User: A glutamate sits near one end of a helix in bacterial chromate reductase, following a stretch rich in leucine and lysine. How does a nanobody meet this site?

Target: MEGIIFITPEHNRSLPAALKNALDVGSRPYGKSVWNSKPAMIISSSISGISGFGANHHLRQSLTFLNMPTMQQPEIYLANVQDYFNEKGELVKEDSAKFLKDALKSYLNFAEKYLK

Starting nanobody: QVQLQESGGGLVQAGGSLRLSCAASGGTFLLIIMGWFRQAPGKEREFVAASDWVRDRTYYADSVRGRFTISRDNAKNTVYLEMNSLKPEDTAVYYCAANVLRPLGGLLVIEGQFWGQGTQVTVSS

Computed backbone of the complex, before any changes:
């Protein structure tokens, strides 16, 4: 099974330019998109801790075109998700693992409906 | 990048026991599903057992239920298969397989399935 979990901060009410560029690069060349048909989940965050709504939904619009089945519920909005990983990209703490595990459970239940 | 290494295979008499190990290495990742498959000569590879960390569940093929036990040691990135009451029909090459969660530039990617090279289990008489 292959799937992608997007974790994105919100910049200027939208997703960061670097993430948009990654989507664009991975969609090329024509017919060889790395995104196509892979189930996705979006986790968005804001420094304010209130909302990542704009990033979440702007990303959903792009994923729709990239033909990614995207988990519709629950919507996941988190503060400070970057703290879940150290500078080497390793998952740092059991509390972060527990949250990620709960989110992954929702995602896998969703993704199984779209994967063989 | 992710590499799986099986060990613990060998020759054992029917009714005996054997423990297989599978260690995962090769970069930064979190193991989410690990399992065992086997392939006897001239047959298709078949599922044996799996451990799902996310759902806290284990799964077994009907042919091994009650005889085999899968377990995992997350600190060592290792999964085990305890095989008891072995039968000649259990003779096969046993393969470890895994799906991982890998951080990648602001994404988490679920990757796999990765496979080990296999370890031979032979149950005599």
């Amino acid at each position: 099974m292959e799937g992608i979990i997007f974790i994105t901060p919100e910049h200027n009410r939208s997703l960061p330019a670097a993430l948009k560029n990654a989507l664009d690069v991975g969609s090329r060349p024509y017919g060889k998109s790395v995104w196509n048909s892979k189930p996705a989940m979006i986790i968005s965050s804001s420094i304010s801790g209130i909302s990542g709504f704009g990033a979440n939904h702007h990303l959903r619009q792009s994923l729709t075109f990239l033909n990614m089945p995207t988990m519709q519920q629950p919507e996941i909005y988190l503060a400070n998700v970057q703290d879940y990983f150290n500078e080497k990209g390793e998952l740092v703490k059991e509390d972060s693992a527990k949250f990620l595990k709960d989110a992954l459970k929702s995602y896998l239940n969703f993704a199984e409906k779209y994967l063989k | 990048q992710v590499q799986l290494q099986e060990s613990g295979g060998g020759l054992v008499q029917a009714g005996g026991s054997l423990r297989l190990s599978c260690a995962a290495s090769g970069g930064t990742f979190l193991l989410i599903i690990m399992g065992w498959f086997r392939q006897a000569p001239g047959k298709e590879r078949e599922f044996v057992a799996a451990s799902d960390w996310v759902r806290d569940r284990t799964y077994y093929a009907d042919s091994v239920r009650g005889r085999f036990t899968i377990s995992r040691d997350n600190a060592k990135n290792t999964v085990y298969l305890e095989m008891n009451s072995l039968k000649p029909e259990d003779t096969a090459v046993y393969y470890c397989a895994a799906n991982v969660l890998r951080p990648l530039g602001g994404l988490l990617v679920i990757e796999g399935q990765f496979w080990g090279q296999g370890t031979q289990v032979t149950v005599s008489s």

Expert: Its CDR2 rests on that helix, where binder Arg55 pairs with the glutamate, Glu112, while CDR3 runs along the target's first strand. Numbering is sequential along each chain, not by an antibody scheme. All structures and binding effects here are computed, not measured.

User: What happens with isoleucine in place of Leu107 and leucine in place of Ile110, both in CDR3?

Expert: Computed binding goes up, making this the parent sequence. Binder Ile107 still touches target Ile4, Phe6 and Trp35. Binder Leu110 keeps the backbone hydrogen bond to target Gly3 but leaves target Tyr107. These contacts do not explain the gain.

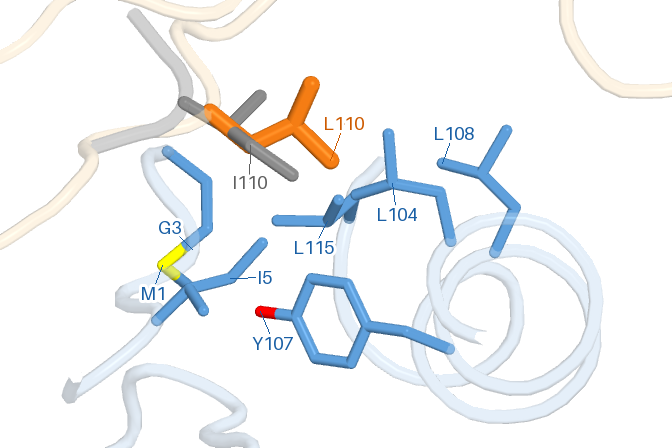
Leucine in place of Ile110 near target Gly3 and Tyr107, with the old side chain gray, the new orange and the target blue. In every panel, a dashed line is a polar contact in that particular model; some don't hold up in repeat predictions, and the text doesn't count them.

User: And in CDR2, isoleucine in place of Val54 with glycine in place of Arg55?

Expert: The calculation strongly disfavors them. Binder Ile54 keeps valine's contacts with target Leu104, Lys105 and Leu108. Glycine gives up arginine's packing on target Leu108, hydrogen bond to Asn109 and salt bridge to Glu112, the likelier cause.

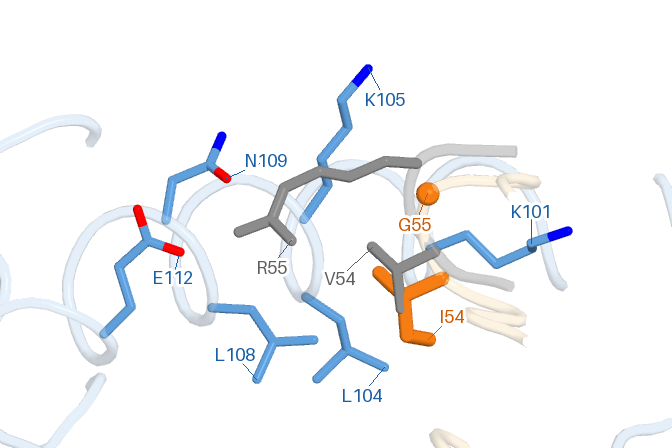
Isoleucine in place of Val54 and glycine in place of Arg55, near target Leu108 and Glu112.

User: What about arginine in place of Leu101 and threonine in place of Val109, in CDR3?

Expert: Computed binding falls sharply, and no reliable pose emerges. The binder's leucine lay against target Ile5 and Leu104, its valine against Ile4. Polar groups may suit these greasy surfaces poorly.

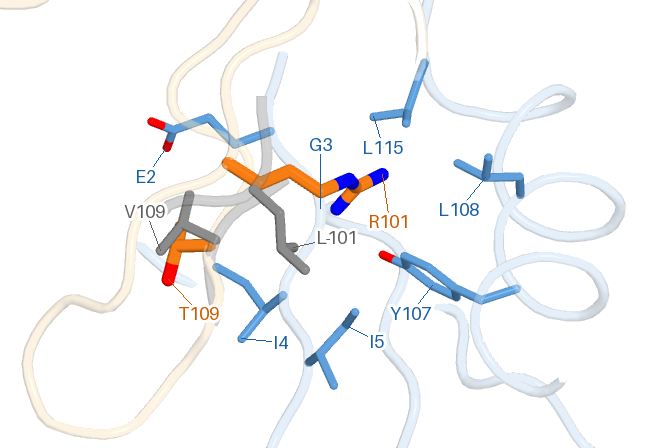
Arginine in place of Leu101 and threonine in place of Val109, laid onto the earlier pose near target Ile4 and Ile5.

User: Suppose leucine goes in place of both Trp53 and Gly106?

Expert: The pair is favored by the calculation and enters the parent sequence. Binder position 53 loses its hold on target Lys101. However, where glycine only grazed target Ile7, binder Leu106 bonds to its backbone and covers Pro9 and Leu19. Extending the strand pairing and burying nonpolar surface plausibly outweigh the loss.

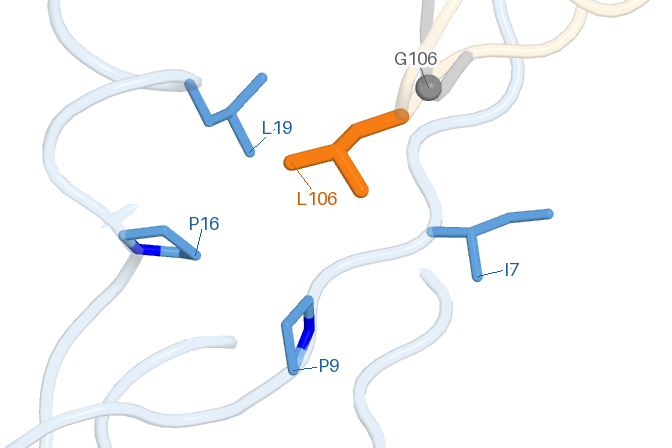
Leucine in place of Gly106, near target Ile7, Pro9 and Leu19.

User: How does glutamine in place of Arg55 fare, with valine in place of Ile107?

Expert: Computed binding drops steeply. Neutral glutamine still bonds to target Asn109 but loses the Glu112 salt bridge and Leu108 contact, while the shorter valine misses target Trp35. Either change could contribute.

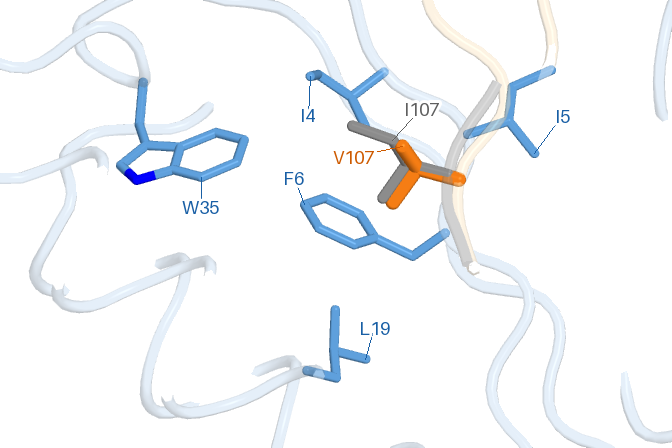
Valine in place of Ile107, near target Ile4, Phe6 and Trp35.

User: Take lysine in place of Arg55, isoleucine in place of Leu106 and tyrosine in place of Leu110.

Expert: This round is disfavored by the calculation. Lysine preserves both polar links but not arginine's packing on target Lys105 and Leu108, so charge alone may be insufficient. Isoleucine loses target Pro9 and the Ile7 bond. Tyrosine reaches target Leu108 and Leu115 but drops a backbone bond to Glu2.

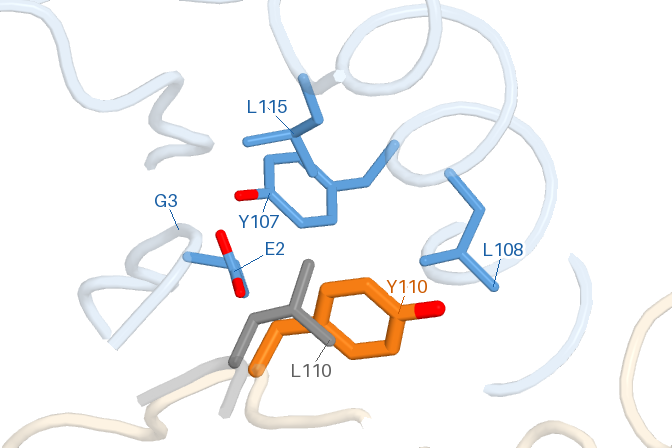
Tyrosine in place of Leu110, near target Glu2, Leu108 and Leu115.

User: What of glycine in place of Arg55, isoleucine in place of Val109 and valine in place of Leu110?

Expert: Computed binding goes far down. Glycine again forfeits all of arginine's contacts, probably the main cost. Isoleucine moves from target Met1 to Glu2, and valine trades the Glu2 backbone bond for contact with target Ile5 and Tyr107.

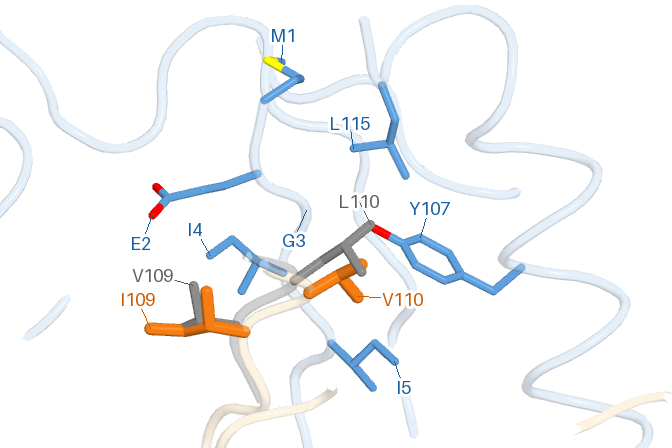
Valine in place of Leu110 and isoleucine in place of Val109, near target Glu2 and Ile5.

User: And leucine in place of Arg55, with glycine in place of Leu106?

Expert: Both together are heavily disfavored by the calculation. Leucine touches only target Lys105 and cannot hydrogen-bond through its side chain. Glycine retains the backbone bond to target Ile7 but uncovers Pro9 and Leu19.

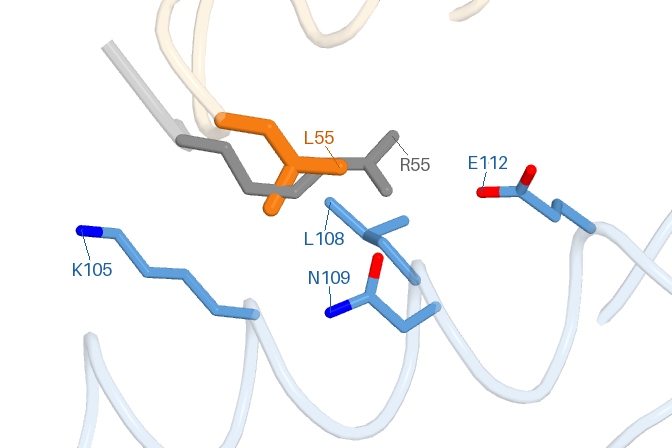
Leucine in place of Arg55, near target Lys105, Asn109 and Glu112.

User: What does phenylalanine in place of Leu30 do, alongside glutamate in place of Asp56?

Expert: Computed binding is essentially unchanged, and the parent sequence stays. Binder position 30, in CDR1, goes from brushing target Leu104 to no lasting contact. Glutamate preserves the salt bridge to target Lys101, so either acid seems adequate.

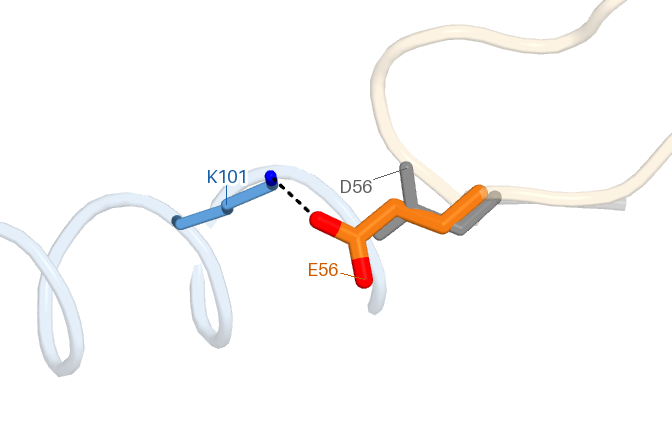
Glutamate in place of Asp56, beside target Lys101.

User: How about isoleucine in place of Val109 and lysine in place of Leu110?

Expert: The calculation disfavors this by a wide margin. Lysine forms a salt bridge with target Glu2 but loses leucine's backbone bonds, and isoleucine takes over the one to target Gly3. The pose shifts and binder Leu106 loses its bond to target Ile7, suggesting that the strand pairing slips.

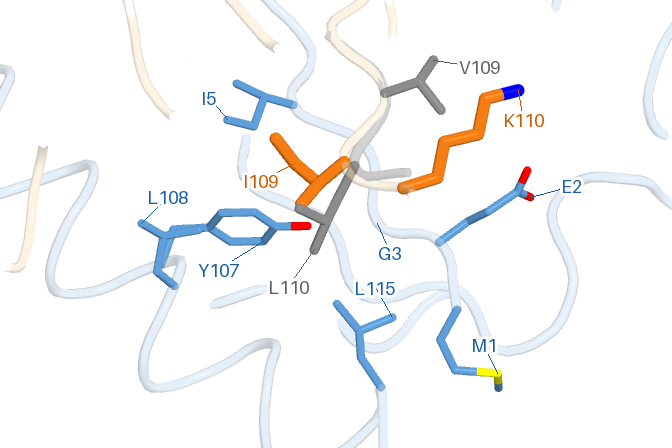
Isoleucine in place of Val109 and lysine in place of Leu110, near target Glu2 and Gly3.

User: Consider isoleucine in place of Val54, with alanine in place of both binder Leu108 and Gly112.

Expert: Computed binding rises, and all three join the parent sequence. Binder Ile54 meets the same helix residues as valine, perhaps more snugly. Binder Ala108 sheds packing on target Ile5 and Ile7 but keeps the Ile5 backbone bond, while binder Ala112 settles against target Glu2, which glycine hardly reached. No single change can be credited.

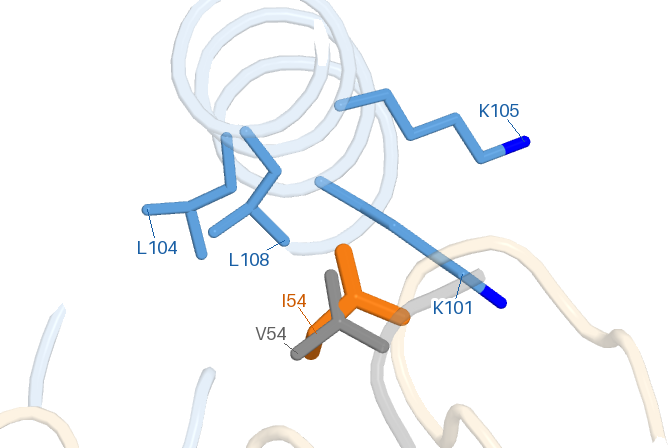
Isoleucine in place of Val54, near target Leu104, Lys105 and Leu108.

User: What follows from isoleucine in place of Leu106 and arginine in place of Ile107?

Expert: Computed binding goes down. Both positions keep their contacts, though binder Asp56 loses its salt bridge. Putting a charge against nonpolar target Ile4 and Phe6 may be costly, but the contacts leave the cause open.

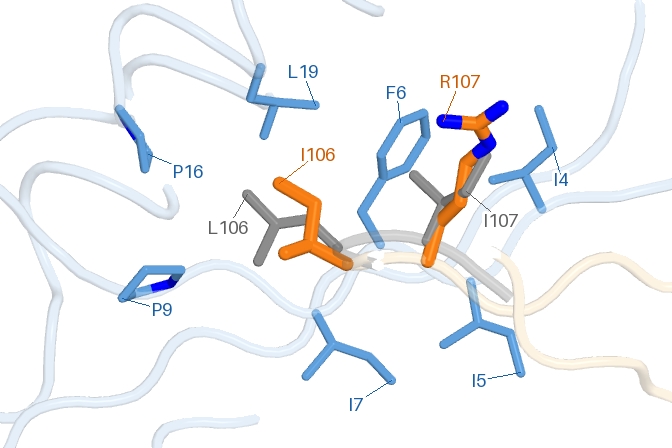
Isoleucine in place of Leu106 and arginine in place of Ile107, near target Ile4, Phe6 and Leu19.

User: And isoleucine in place of Leu53, with tyrosine in place of Ile54?

Expert: These are strongly disfavored by the calculation. Binder position 53 had little contact to lose. Tyrosine leaves target Lys105 and Leu108 for Lys101, whose salt bridge with binder Asp56 disappears. The ring may be too bulky here.

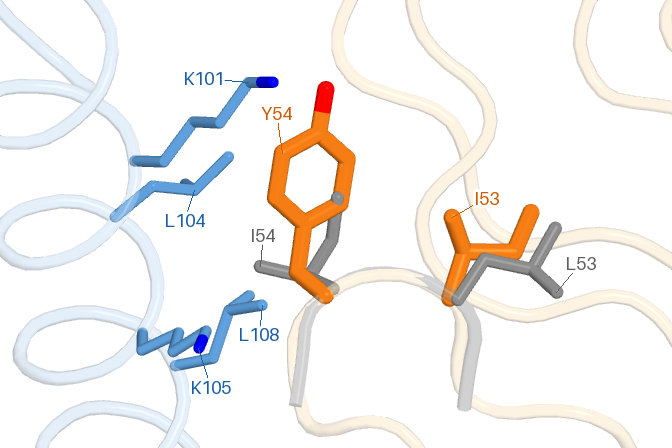
Tyrosine in place of Ile54 and isoleucine in place of Leu53, near target Lys101 and Leu104.

User: What about glutamine in place of Arg55 and proline in place of Ala112?

Expert: Computed binding plunges. The pose shifts, and glutamine retains only contact with target Leu108. Proline, which restricts the backbone, leaves target Glu2, and binder Leu110 loses its bond to that residue too.

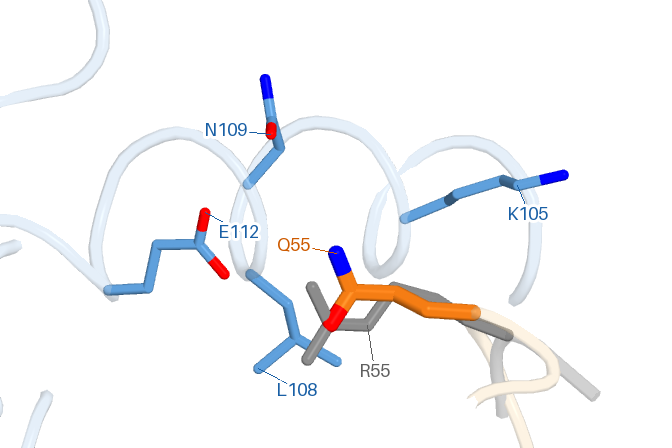
Glutamine in place of Arg55, near target Leu108, Asn109 and Glu112.

User: How do tyrosine in place of Arg55 and valine in place of Leu101 fare?

Expert: The calculation weighs heavily against them. Valine still touches target Ile5, but in a shifted pose tyrosine bonds to target Asp102, abandoning Asn109 and Glu112. The new bond apparently cannot replace arginine's links.

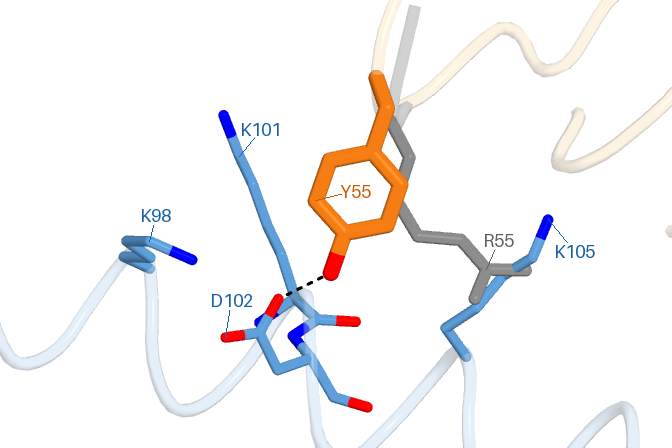
Tyrosine in place of Arg55 near target Asp102 and Lys105, with the old binder laid onto the new pose.

User: Which design comes out best, and what does this target want?

Expert: The design from round eleven, with a confidently predicted interface and computed binding far above the start: QVQLQESGGGLVQAGGSLRLSCAASGGTFLLIIMGWFRQAPGKEREFVAASDLIRDRTYYADSVRGRFTISRDNAKNTVYLEMNSLKPEDTAVYYCAANVLRPLGLIAVLEAQFWGQGTQVTVSS

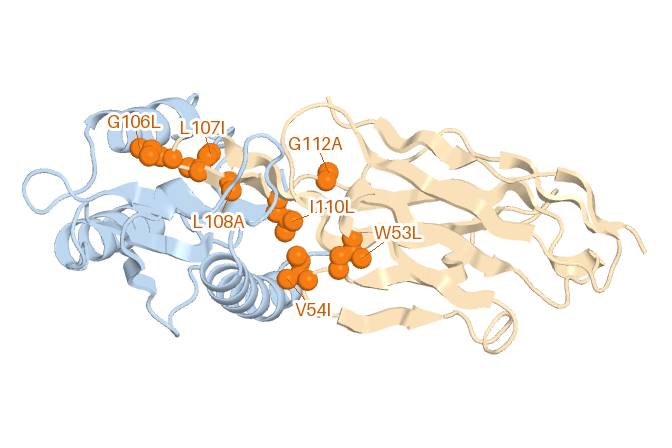
The final complex, with the target pale blue, the binder pale orange and side chains differing from the start as orange spheres.

Against the helix, the predictions favor binder Arg55 spanning target Lys105, Leu108, Asn109 and Glu112. Every round replacing it lowers computed binding, though always alongside other changes. Beside it, they favor a branched aliphatic residue at binder position 54 and an acid at 56, facing target Lys101.

Along the strand, they favor backbone pairing from binder positions 106, 108 and 110 to target Ile7, Ile5, Gly3 and Glu2. The preferred binder side chains are nonpolar: leucine at 101, 106 and 110, isoleucine at 107, valine at 109, and alanine sufficing at 108 and 112. The shared outcomes suggest avoiding charges at binder positions 101, 107 and 110, a bulky ring at 54 and proline at 112.